Antibody Fv designs against a YqcC family protein

The target was a YqcC family protein from the Alteromonas/Salinimonas group: MIDASTLADQLDAIERYLKTHQLWSTDTPEPAALASTKPFAVDTLTFEQWLQFLFLPKARQYALQHGCLPPGMSIAPMAKEVYQHQHSELIHKLLVLDHYSAREVTDD

The starting Fv, numbered sequentially along each chain, was: VH: EVQLQQSGGELAKPGASVKMSCKSSGYTFTKRNMHWAKQAAGAGLEWIGYIDPEIDYTAYNAAFKGKATLAADKSSSTAYMAAAALTSEDSAVYYCARLRRHALDYWGQGTTLTVSS VL: DVLMTQAPLTLPVSLGDQASISCRSSQAVEFQGWMSLLEWYLQKPGQSPALLIYKASDRASGVPDRFSGSGSGTDFTLKISRVEAEDLGVYYCFQNLELPPTFGGGTKLEIK

Backbone model:
Amino acid sequence: MIDASTLADQLDAIERYLKTHQLWSTDTPEPAALASTKPFAVDTLTFEQWLQFLFLPKARQYALQHGCLPPGMSIAPMAKEVYQHQHSELIHKLLVLDHYSAREVTDD
Amino acid sequence: EVQLQQSGGELAKPGASVKMSCKSSGYTFTKRNMHWAKQAAGAGLEWIGYIDPEIDYTAYNAAFKGKATLAADKSSSTAYMAAAALTSEDSAVYYCARLRRHALDYWGQGTTLTVSS
Amino acid sequence: DVLMTQAPLTLPVSLGDQASISCRSSQAVEFQGWMSLLEWYLQKPGQSPALLIYKASDRASGVPDRFSGSGSGTDFTLKISRVEAEDLGVYYCFQNLELPPTFGGGTKLEIK
């Protein structure tokens, strides 16, 4: 059902949302911040920095490489914690990704 | 039933090129990436690269850039690996394997390449 | 490249023994602590590799439950609760999260 081109479109939509709602940074974080081992790099990055610099690049690479999202993703709960009642469209897009991640890639 | 049928063994001279095939059946060829791996005699497995046959996108292990070329023919559901400028270090069994569900779930039987002097 | 180190290189056993094979990666093979993308393959003598375990602990279809995978981050283990003759061969761990995907060096399970 879901394929790499469909996943790329959804990741592009998230990127567009970040850029059009002032959540996209022009400054790249220090390498040490990007090397965080904490969930969502919560010790070194804002949530939107994590989306921009860690999640989106890795998800794109993975989707190209595997034709699916990394298994066991759980991003929407953190987004709800961070944004509460703001950015509901972004939270919904992340929930859709979590849903696709929870579904095993089905047969052809 | 999913099958990956690889072409027969090859004997080649140093400096030559070879092209081996991996014919798939039992699934939609273009929906899954095809990976290739090398196993020299008495050695472990080494990842070569993959091809997305839908869009002809390839990615290679740096150790095999310039050595291996991956291709796909949608009409015959066949993936190909060519190897150029052969040396004795290229003598190995070469496998194709389908990526599905985060794993290489089906492997071909292997193609043995022997590079002589 | 992510280096995958297996131990032991050769594991002699008697039939019915428990066997334990280690795989260590030079960096975590998981994103954000989500499921580890670590696979185990068995290559029986004269055969192609075959998938045993994916996502560190999930058994592939048809794989007996005497095989179990565990671990996370950088340290992974494959256990065989009671070795049978059909289990002999070379076991490889594999990561396909970071490019290039990489195999471990292999562990040969053989009869004493």
């Amino acid at each position: 059902m879901i394929d790499a081109s469909t996943l790329a479109d959804q990741l592009d939509a998230i990127e567009r949302y970040l850029k059009t709602h002032q959540l996209w940074s022009t400054d790249t974080p220090e390498p040490a911040a990007l090397a965080s081992t904490k969930p969502f790099a919560v010790d070194t990055l804002t949530f939107e920095q994590w989306l921009q610099f860690l999640f989106l690049p890795k998800a794109r690479q993975y989707a190209l490489q595997h034709g699916c999202l990394p298994p066991g993703m759980s991003i929407a709960p953190m987004a709800k914690e961070v944004y509460q009642h703001q950015h509901s469209e972004l939270i919904h897009k992340l929930l859709v990704l979590d849903h696709y991640s929870a579904r095993e890639v089905t047969d052809d | 039933e999913v099958q990956l049928q690889q072409s027969g063994g090859e004997l080649a001279k140093p400096g030559a090129s070879v092209k081996m095939s991996c014919k798939s059946s039992g699934y939609t060829f273009t929906k899954r990436n095809m990976h290739w791996a090398k196993q020299a005699a008495g050695a472990g497995l080494e990842w070569i690269g993959y091809i997305d046959p839908e869009i002809d996108y390839t990615a290679y292990n740096a150790a095999f850039k310039g050595k291996a070329t991956l291709a796909a023919d949608k009409s015959s559901s066949t993936a190909y690996m060519a190897a150029a400028a052969l040396t004795s270090e290229d003598s190995a069994v070469y496998y194709c394997a389908r990526l599905r569900r985060h794993a290489l779930d089906y492997w071909g039987q292997g193609t043995t390449l022997t590079v002589s002097s | 490249d992510v280096l995958m180190t297996q131990a032991p290189l050769t594991l002699p056993v008697s039939l019915g023994d428990q066997a334990s094979i280690s795989c260590r990666s030079s960096q975590a093979v998981e994103f954000q602590g989500w499921m580890s993308l670590l696979e185990w393959y068995l290559q029986k003598p004269g055969q192609s590799p075959a998938l045993l375990i994916y996502k560190a602990s999930d058994r592939a279809s048809g794989v007996p439950d005497r095989f179990s995978g565990s671990g996370s981050g950088t340290d992974f283990t494959l256990k065989i609760s009671r070795v049978e003759a059909e289990d002999l061969g070379v076991y490889y761990c594999f990561q396909n999260l970071e490019l290039p995907p990489t195999f471990g060096g292999g562990t040969k399970l053989e009869i004493k």

All structures and effects on binding were predicted by computer, and none was measured.

The first mutant changed heavy lysine 31 to tyrosine, heavy leucine 99 to histidine and light leucine 37 to tyrosine. It was predicted to be very harmful, and the model could not place it reliably on the target. In the starting design, heavy Lys31 had hydrogen bonded to the backbone of target Asp108, heavy Leu99 had rested against target His66, and light Leu37 against target Tyr62 and Pro71. Larger or more polar rings may have fitted the leucine sites poorly.

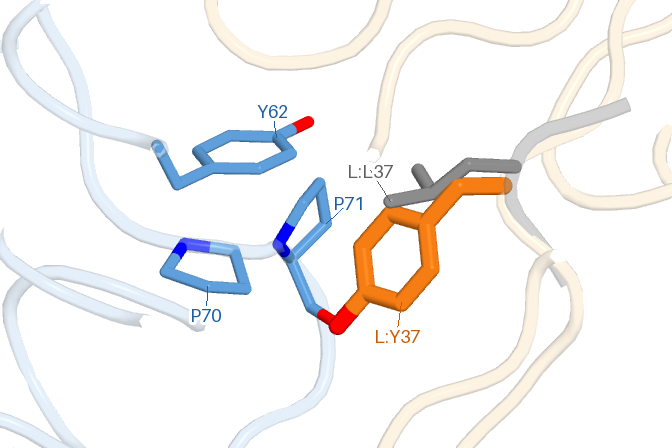
Light leucine 37 to tyrosine near target Tyr62, Pro70 and Pro71, with the old side chain gray, the new one orange and the target blue. Dashes in these pictures mark polar contacts in a single prediction; the discussion ignores those that don't recur across predictions.

Changing heavy tyrosine 27 to tryptophan and heavy asparagine 33 to arginine made binding far less likely, by the model, which found no dependable pose. Heavy Tyr27 had made no stable contact, whereas heavy Asn33 had hydrogen bonded to the backbone of target Leu64 and Gln65. A long, charged arginine may have been hard to accommodate there.

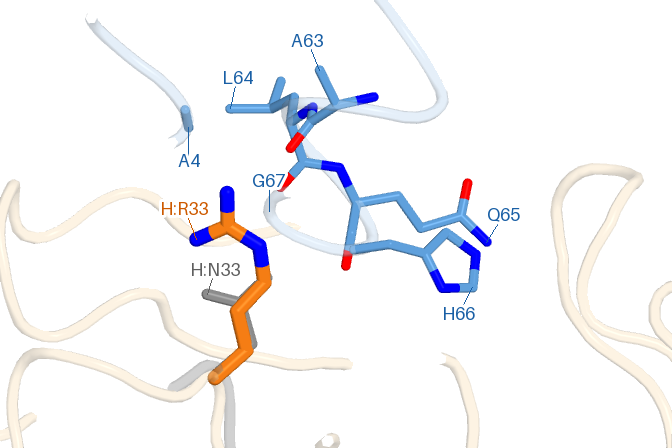
Heavy asparagine 33 to arginine, overlaid on the earlier pose beside target residues Ala63 to Gly67.

Heavy arginine 32 to valine, paired with light leucine 97 to histidine, was predicted to be strongly deleterious, again without a reliable complex. Heavy Arg32 had formed a salt bridge with target Asp108 and a hydrogen bond to the backbone of target Thr106, neither of which a valine side chain can make. Light Leu97 had lain against target Lys58 and Tyr62.

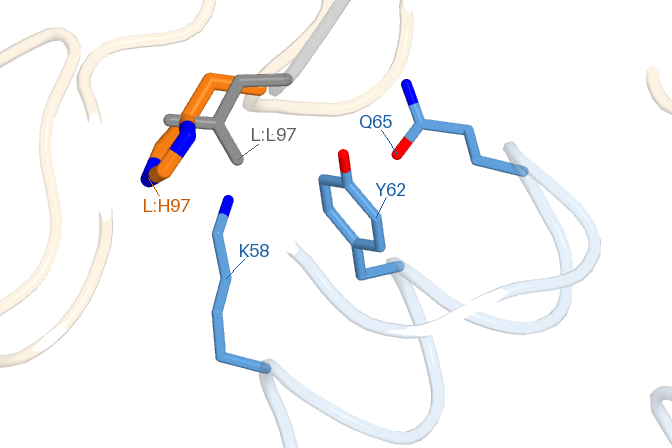
Light leucine 97 to histidine, with target Lys58, Tyr62 and Gln65.

The next mutant changed heavy tyrosine 57 to glutamine and light tryptophan 34 to phenylalanine. Its predicted affinity was higher, and it became the current lead. Light Phe34 kept the tryptophan's contacts with target Phe40 and Gly72 to Ile75, though not with Trp50, and light Phe31 gained contact with target Ala59 and Tyr62. The smaller ring may have let CDR-L1 settle better into this largely hydrophobic patch. Heavy position 57 only grazed target Leu64 before and after.

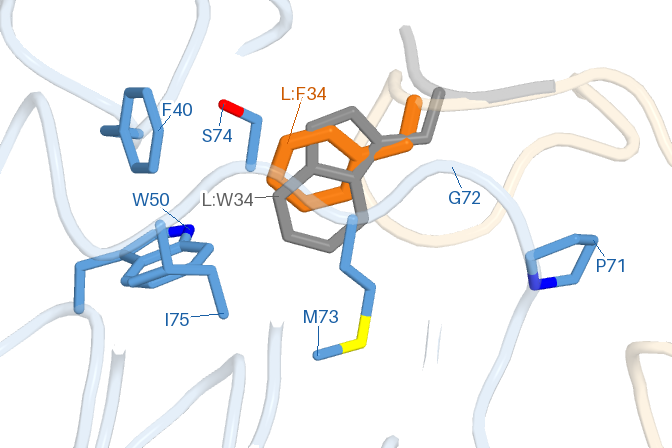
Light tryptophan 34 to phenylalanine, among target Phe40, Trp50 and Pro71 to Ile75.

Heavy asparagine 33 to phenylalanine and light serine 36 to aspartate were together predicted to improve binding greatly, and both were carried forward. Heavy Phe33 traded the asparagine's backbone hydrogen bonds for packing along target Leu64, Gln65, His66 and Gly67. Heavy Tyr50 gained a hydrogen bond to the backbone of target Leu64, and light Phe34 reached target Trp50. Light position 36 had no lasting contact in either form, so a flat ring covering the end of the target helix was the likelier explanation, although it was not tested alone.

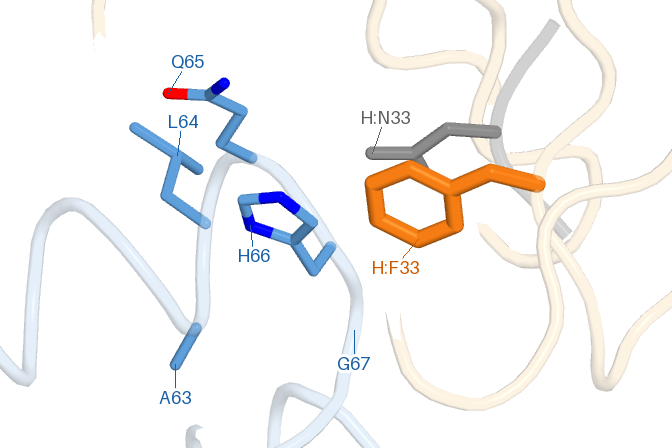
Heavy asparagine 33 to phenylalanine, alongside target residues Ala63 to Gly67.

A mutant with heavy glycine 26 to valine, heavy tyrosine 27 to phenylalanine and heavy leucine 99 to glycine had much lower predicted affinity than the current lead and no trustworthy pose. Heavy positions 26 and 27 had only brushed target Asp108. Glycine at heavy 99 removed the side chain that met target His66 and may also have loosened CDR-H3.

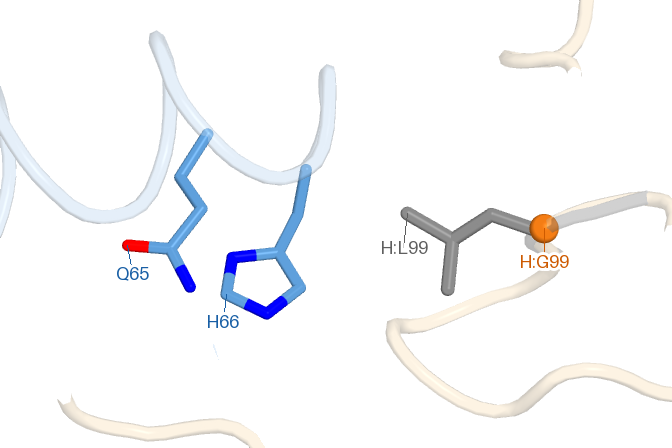
Heavy leucine 99 to glycine, overlaid on the earlier pose near target Gln65 and His66.

Changing heavy arginine 32 to threonine and heavy tyrosine 50 to leucine was predicted to impair binding severely, leaving the pose uncertain. In the current lead, heavy Arg32 formed a salt bridge with target Asp107, while heavy Tyr50 touched target Gln65 and hydrogen bonded to the Leu64 backbone. Threonine lacks the charge and leucine the hydroxyl, so either loss could have mattered.

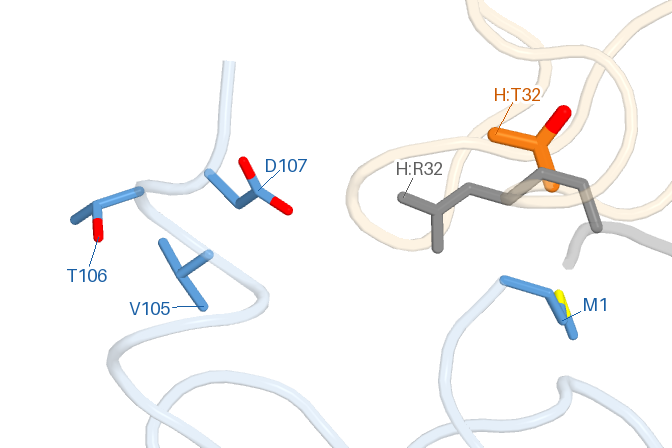
Heavy arginine 32 to threonine, with target Val105, Thr106 and Asp107.

Another mutant changed heavy arginine 101 to glycine, light glutamine 32 to leucine and light methionine 35 to valine. It was predicted to be beneficial and became the current lead. Light Gln32 had contacted only target Trp50, partly through a hydrogen bond, whereas the leucine packed against target Trp50, Leu54, Phe55 and Lys58. Light Val35 kept target Pro71 but gave up Pro70, Gly72 and Met73. Heavy Gly101 lost the arginine's contacts with target Ser101 and Glu104, while heavy Arg32 and Arg100 gained contacts with target Thr106 and Val105, respectively. The leucine's match to a nonpolar surface plausibly helped, but the three contributions could not be separated.

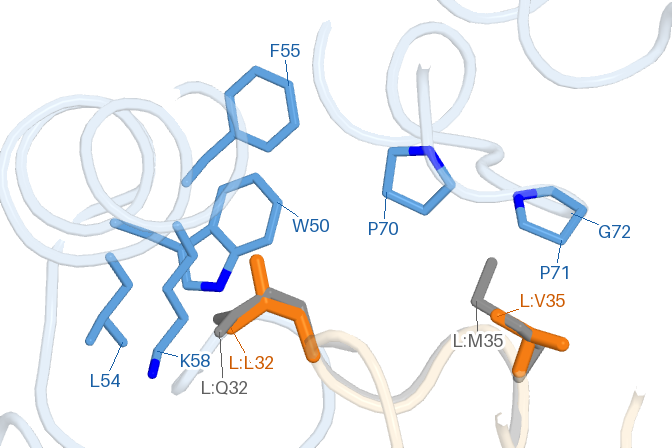
Light glutamine 32 to leucine and methionine 35 to valine, with target Trp50, Leu54, Phe55, Lys58 and Pro70 to Gly72.

With heavy leucine 99 to tyrosine, light leucine 37 to asparagine and light leucine 97 to arginine, the Fv was less likely to bind, by the model. Each new residue made a hydrogen bond: heavy Tyr99 to target His66, light Asn37 to target Tyr62 and light Arg97 to target Gln61. However, light 37 lost its packing with target Pro71, and light 97 left target Tyr62 and brought a positive charge close to target Lys58. The new bonds apparently did not make up for the repulsion and lost packing.

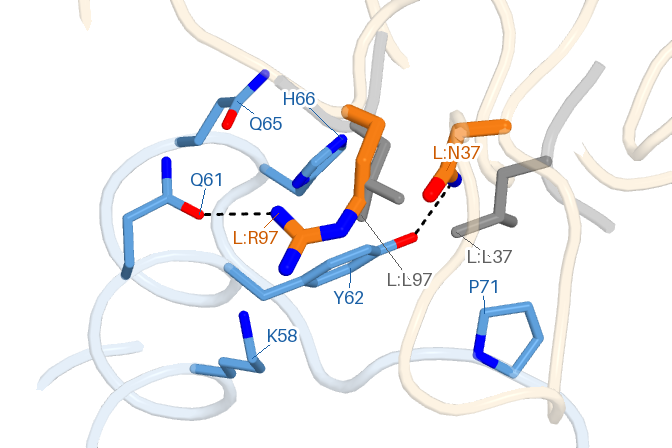
Light leucine 97 to arginine and leucine 37 to asparagine, with target Lys58, Gln61, Tyr62 and Pro71.

Arginine replaced heavy tyrosine 50, light phenylalanine 31 and light phenylalanine 34 in the next mutant. This was predicted to be highly deleterious, and no credible complex emerged. Light Phe31 had nestled among target Phe55, Lys58, Ala59, Tyr62, Pro70 and Met73, and light Phe34 among target Phe40, Trp50 and Met73 to Ile75. Burying charge in such oily sites was probably costly, and heavy 50 also lost the ring that had met target Gln65.

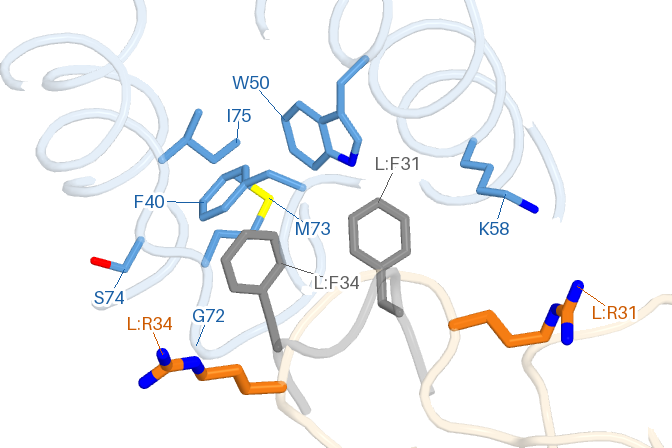
Light phenylalanines 31 and 34 to arginine, overlaid on the earlier pose near target Phe40, Trp50, Lys58 and Met73.

Heavy histidine 102 to serine with light alanine 60 to tyrosine was predicted to be neutral, and the current lead was kept. By this stage heavy His102 made only marginal contact with target Tyr62, His66 and Pro71, and the serine likewise skimmed Tyr62 and His66. Light position 60 made no consistent contact, so there seemed little to lose at either site.

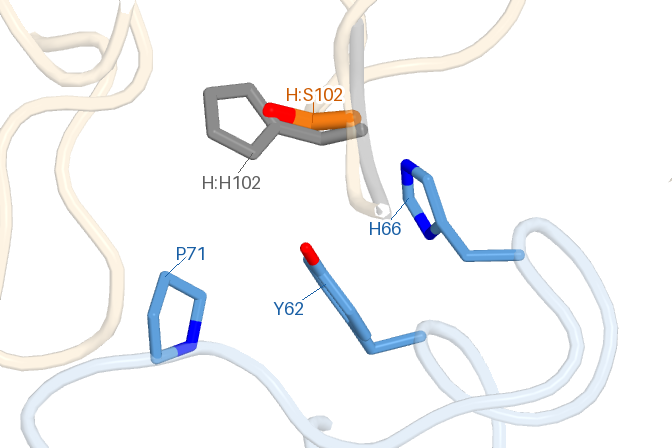
Heavy histidine 102 to serine, with target Tyr62, His66 and Pro71.

Predicted affinity was far lower after changing heavy phenylalanine 33 to methionine, heavy leucine 99 to tyrosine and light phenylalanine 34 to histidine. Heavy Met33 retained only target His66, and light His34 only target Met73. Heavy Tyr99 still met target His66, but heavy Tyr50 lost its bond to the target Leu64 backbone. Heavy Arg100 gained a salt bridge with target Asp107, which apparently could not replace the broad packing of the phenylalanines.

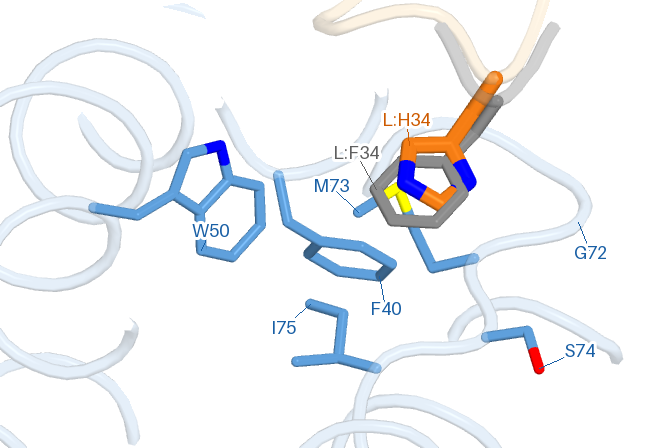
Light phenylalanine 34 to histidine, with target Phe40, Trp50 and Gly72 to Ile75.

Light phenylalanine 31 to arginine plus light phenylalanine 34 to valine was predicted to be very harmful, with no well-defined pose. Heavy Tyr50 was intact this time, so altering these two CDR-L1 rings was enough. Valine is hydrophobic but was probably too short to span target Phe40, Trp50 and Ile75, although the arginine alone might have accounted for the result.

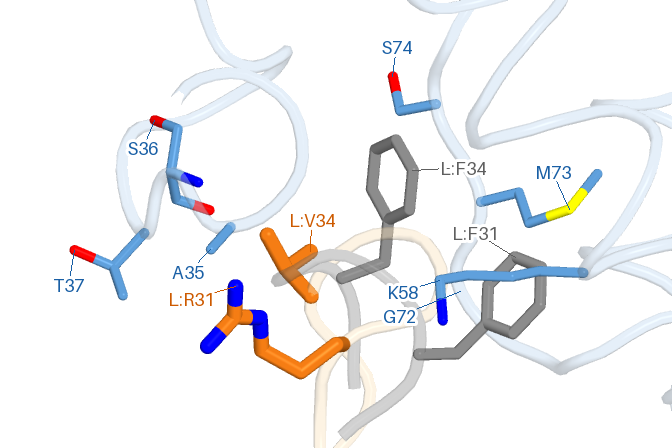
Light phenylalanine 31 to arginine and phenylalanine 34 to valine, overlaid on the earlier pose near target Lys58 and Gly72 to Ser74.

The model rated binding much less likely for heavy arginine 98 to phenylalanine with light lysine 55 to arginine. Light Arg55 lay against target Pro71 as the lysine had. Heavy Phe98, however, lost the salt bridge with target Asp107 and made no stable contact instead. Heavy Thr28 also let go of target Asp108, and heavy Arg100 of target Val105, suggesting that heavy Arg98 had helped hold the target's acidic tail.

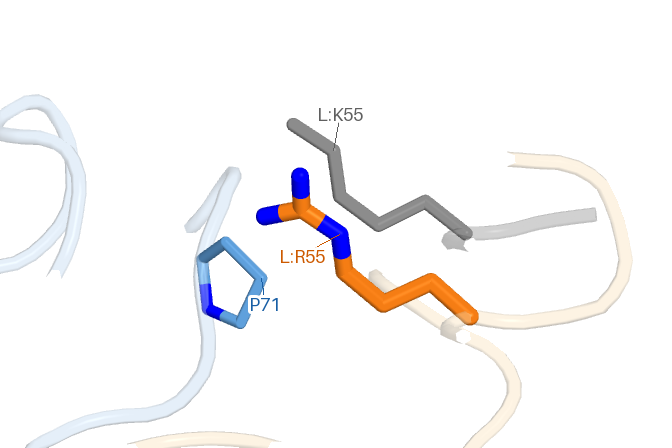
Light lysine 55 to arginine, beside target Pro71.

Changing heavy arginine 98 to tyrosine, light phenylalanine 31 to threonine and light leucine 32 to arginine was predicted to impair binding sharply, and the model settled on no reliable arrangement. Heavy 98 again lost the charge that paired with target Asp107. Light Thr31 was probably too small to replace the ring, and light Arg32 put a positive charge where leucine had met target Trp50, Phe55 and Lys58.

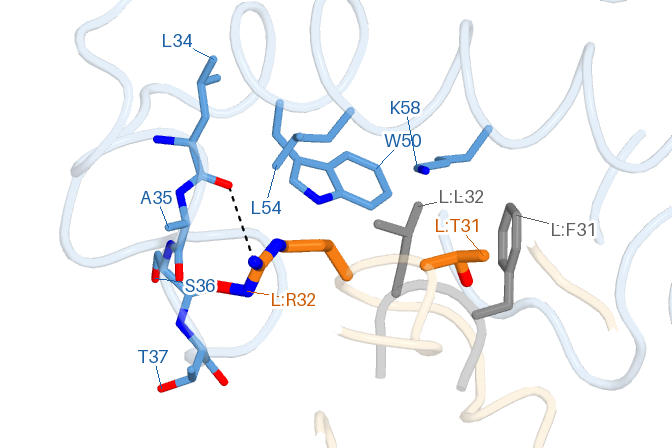
Light leucine 32 to arginine and phenylalanine 31 to threonine, with target Trp50, Leu54 and Lys58.

The best design carried heavy Phe33, Gln57 and Gly101 and light Leu32, Phe34, Val35 and Asp36. It had a confidently modelled interface and far higher predicted affinity than the starting Fv.

Its sequence was: VH: EVQLQQSGGELAKPGASVKMSCKSSGYTFTKRFMHWAKQAAGAGLEWIGYIDPEIDQTAYNAAFKGKATLAADKSSSTAYMAAAALTSEDSAVYYCARLRGHALDYWGQGTTLTVSS VL: DVLMTQAPLTLPVSLGDQASISCRSSQAVEFLGFVDLLEWYLQKPGQSPALLIYKASDRASGVPDRFSGSGSGTDFTLKISRVEAEDLGVYYCFQNLELPPTFGGGTKLEIK

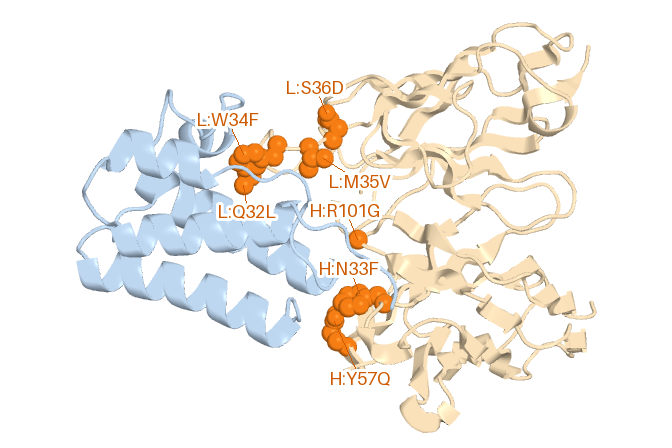
The final complex, with the target pale blue, the binder pale orange and side chains that differ from the start as orange spheres.

Overall, the predictions favored broad nonpolar packing. Phenylalanines at light 31 and 34 and leucine at light 32 covered the target patch around Phe40, Trp50, Phe55 and Met73. Phenylalanine at heavy 33 and tyrosine at heavy 50 covered the target stretch from Leu64 to Gly67, supported by light Asn96 hydrogen bonding to target Gln65 and His66. Leucines at heavy 99 and light 37 and 97 suited target His66, Tyr62 and Pro71. Positive charge was favored at the target's acidic tail, where heavy Arg98 paired with Asp107 and heavy Arg32 bonded to the Thr106 backbone.

The predictions disfavored removing those arginines, placing positive charge near target Lys58 or in the hydrophobic patch, and trading the phenylalanines or leucines for polar or smaller side chains, even when hydrogen bonds were gained. Because every mutant combined changes, these single-position preferences remained inferences.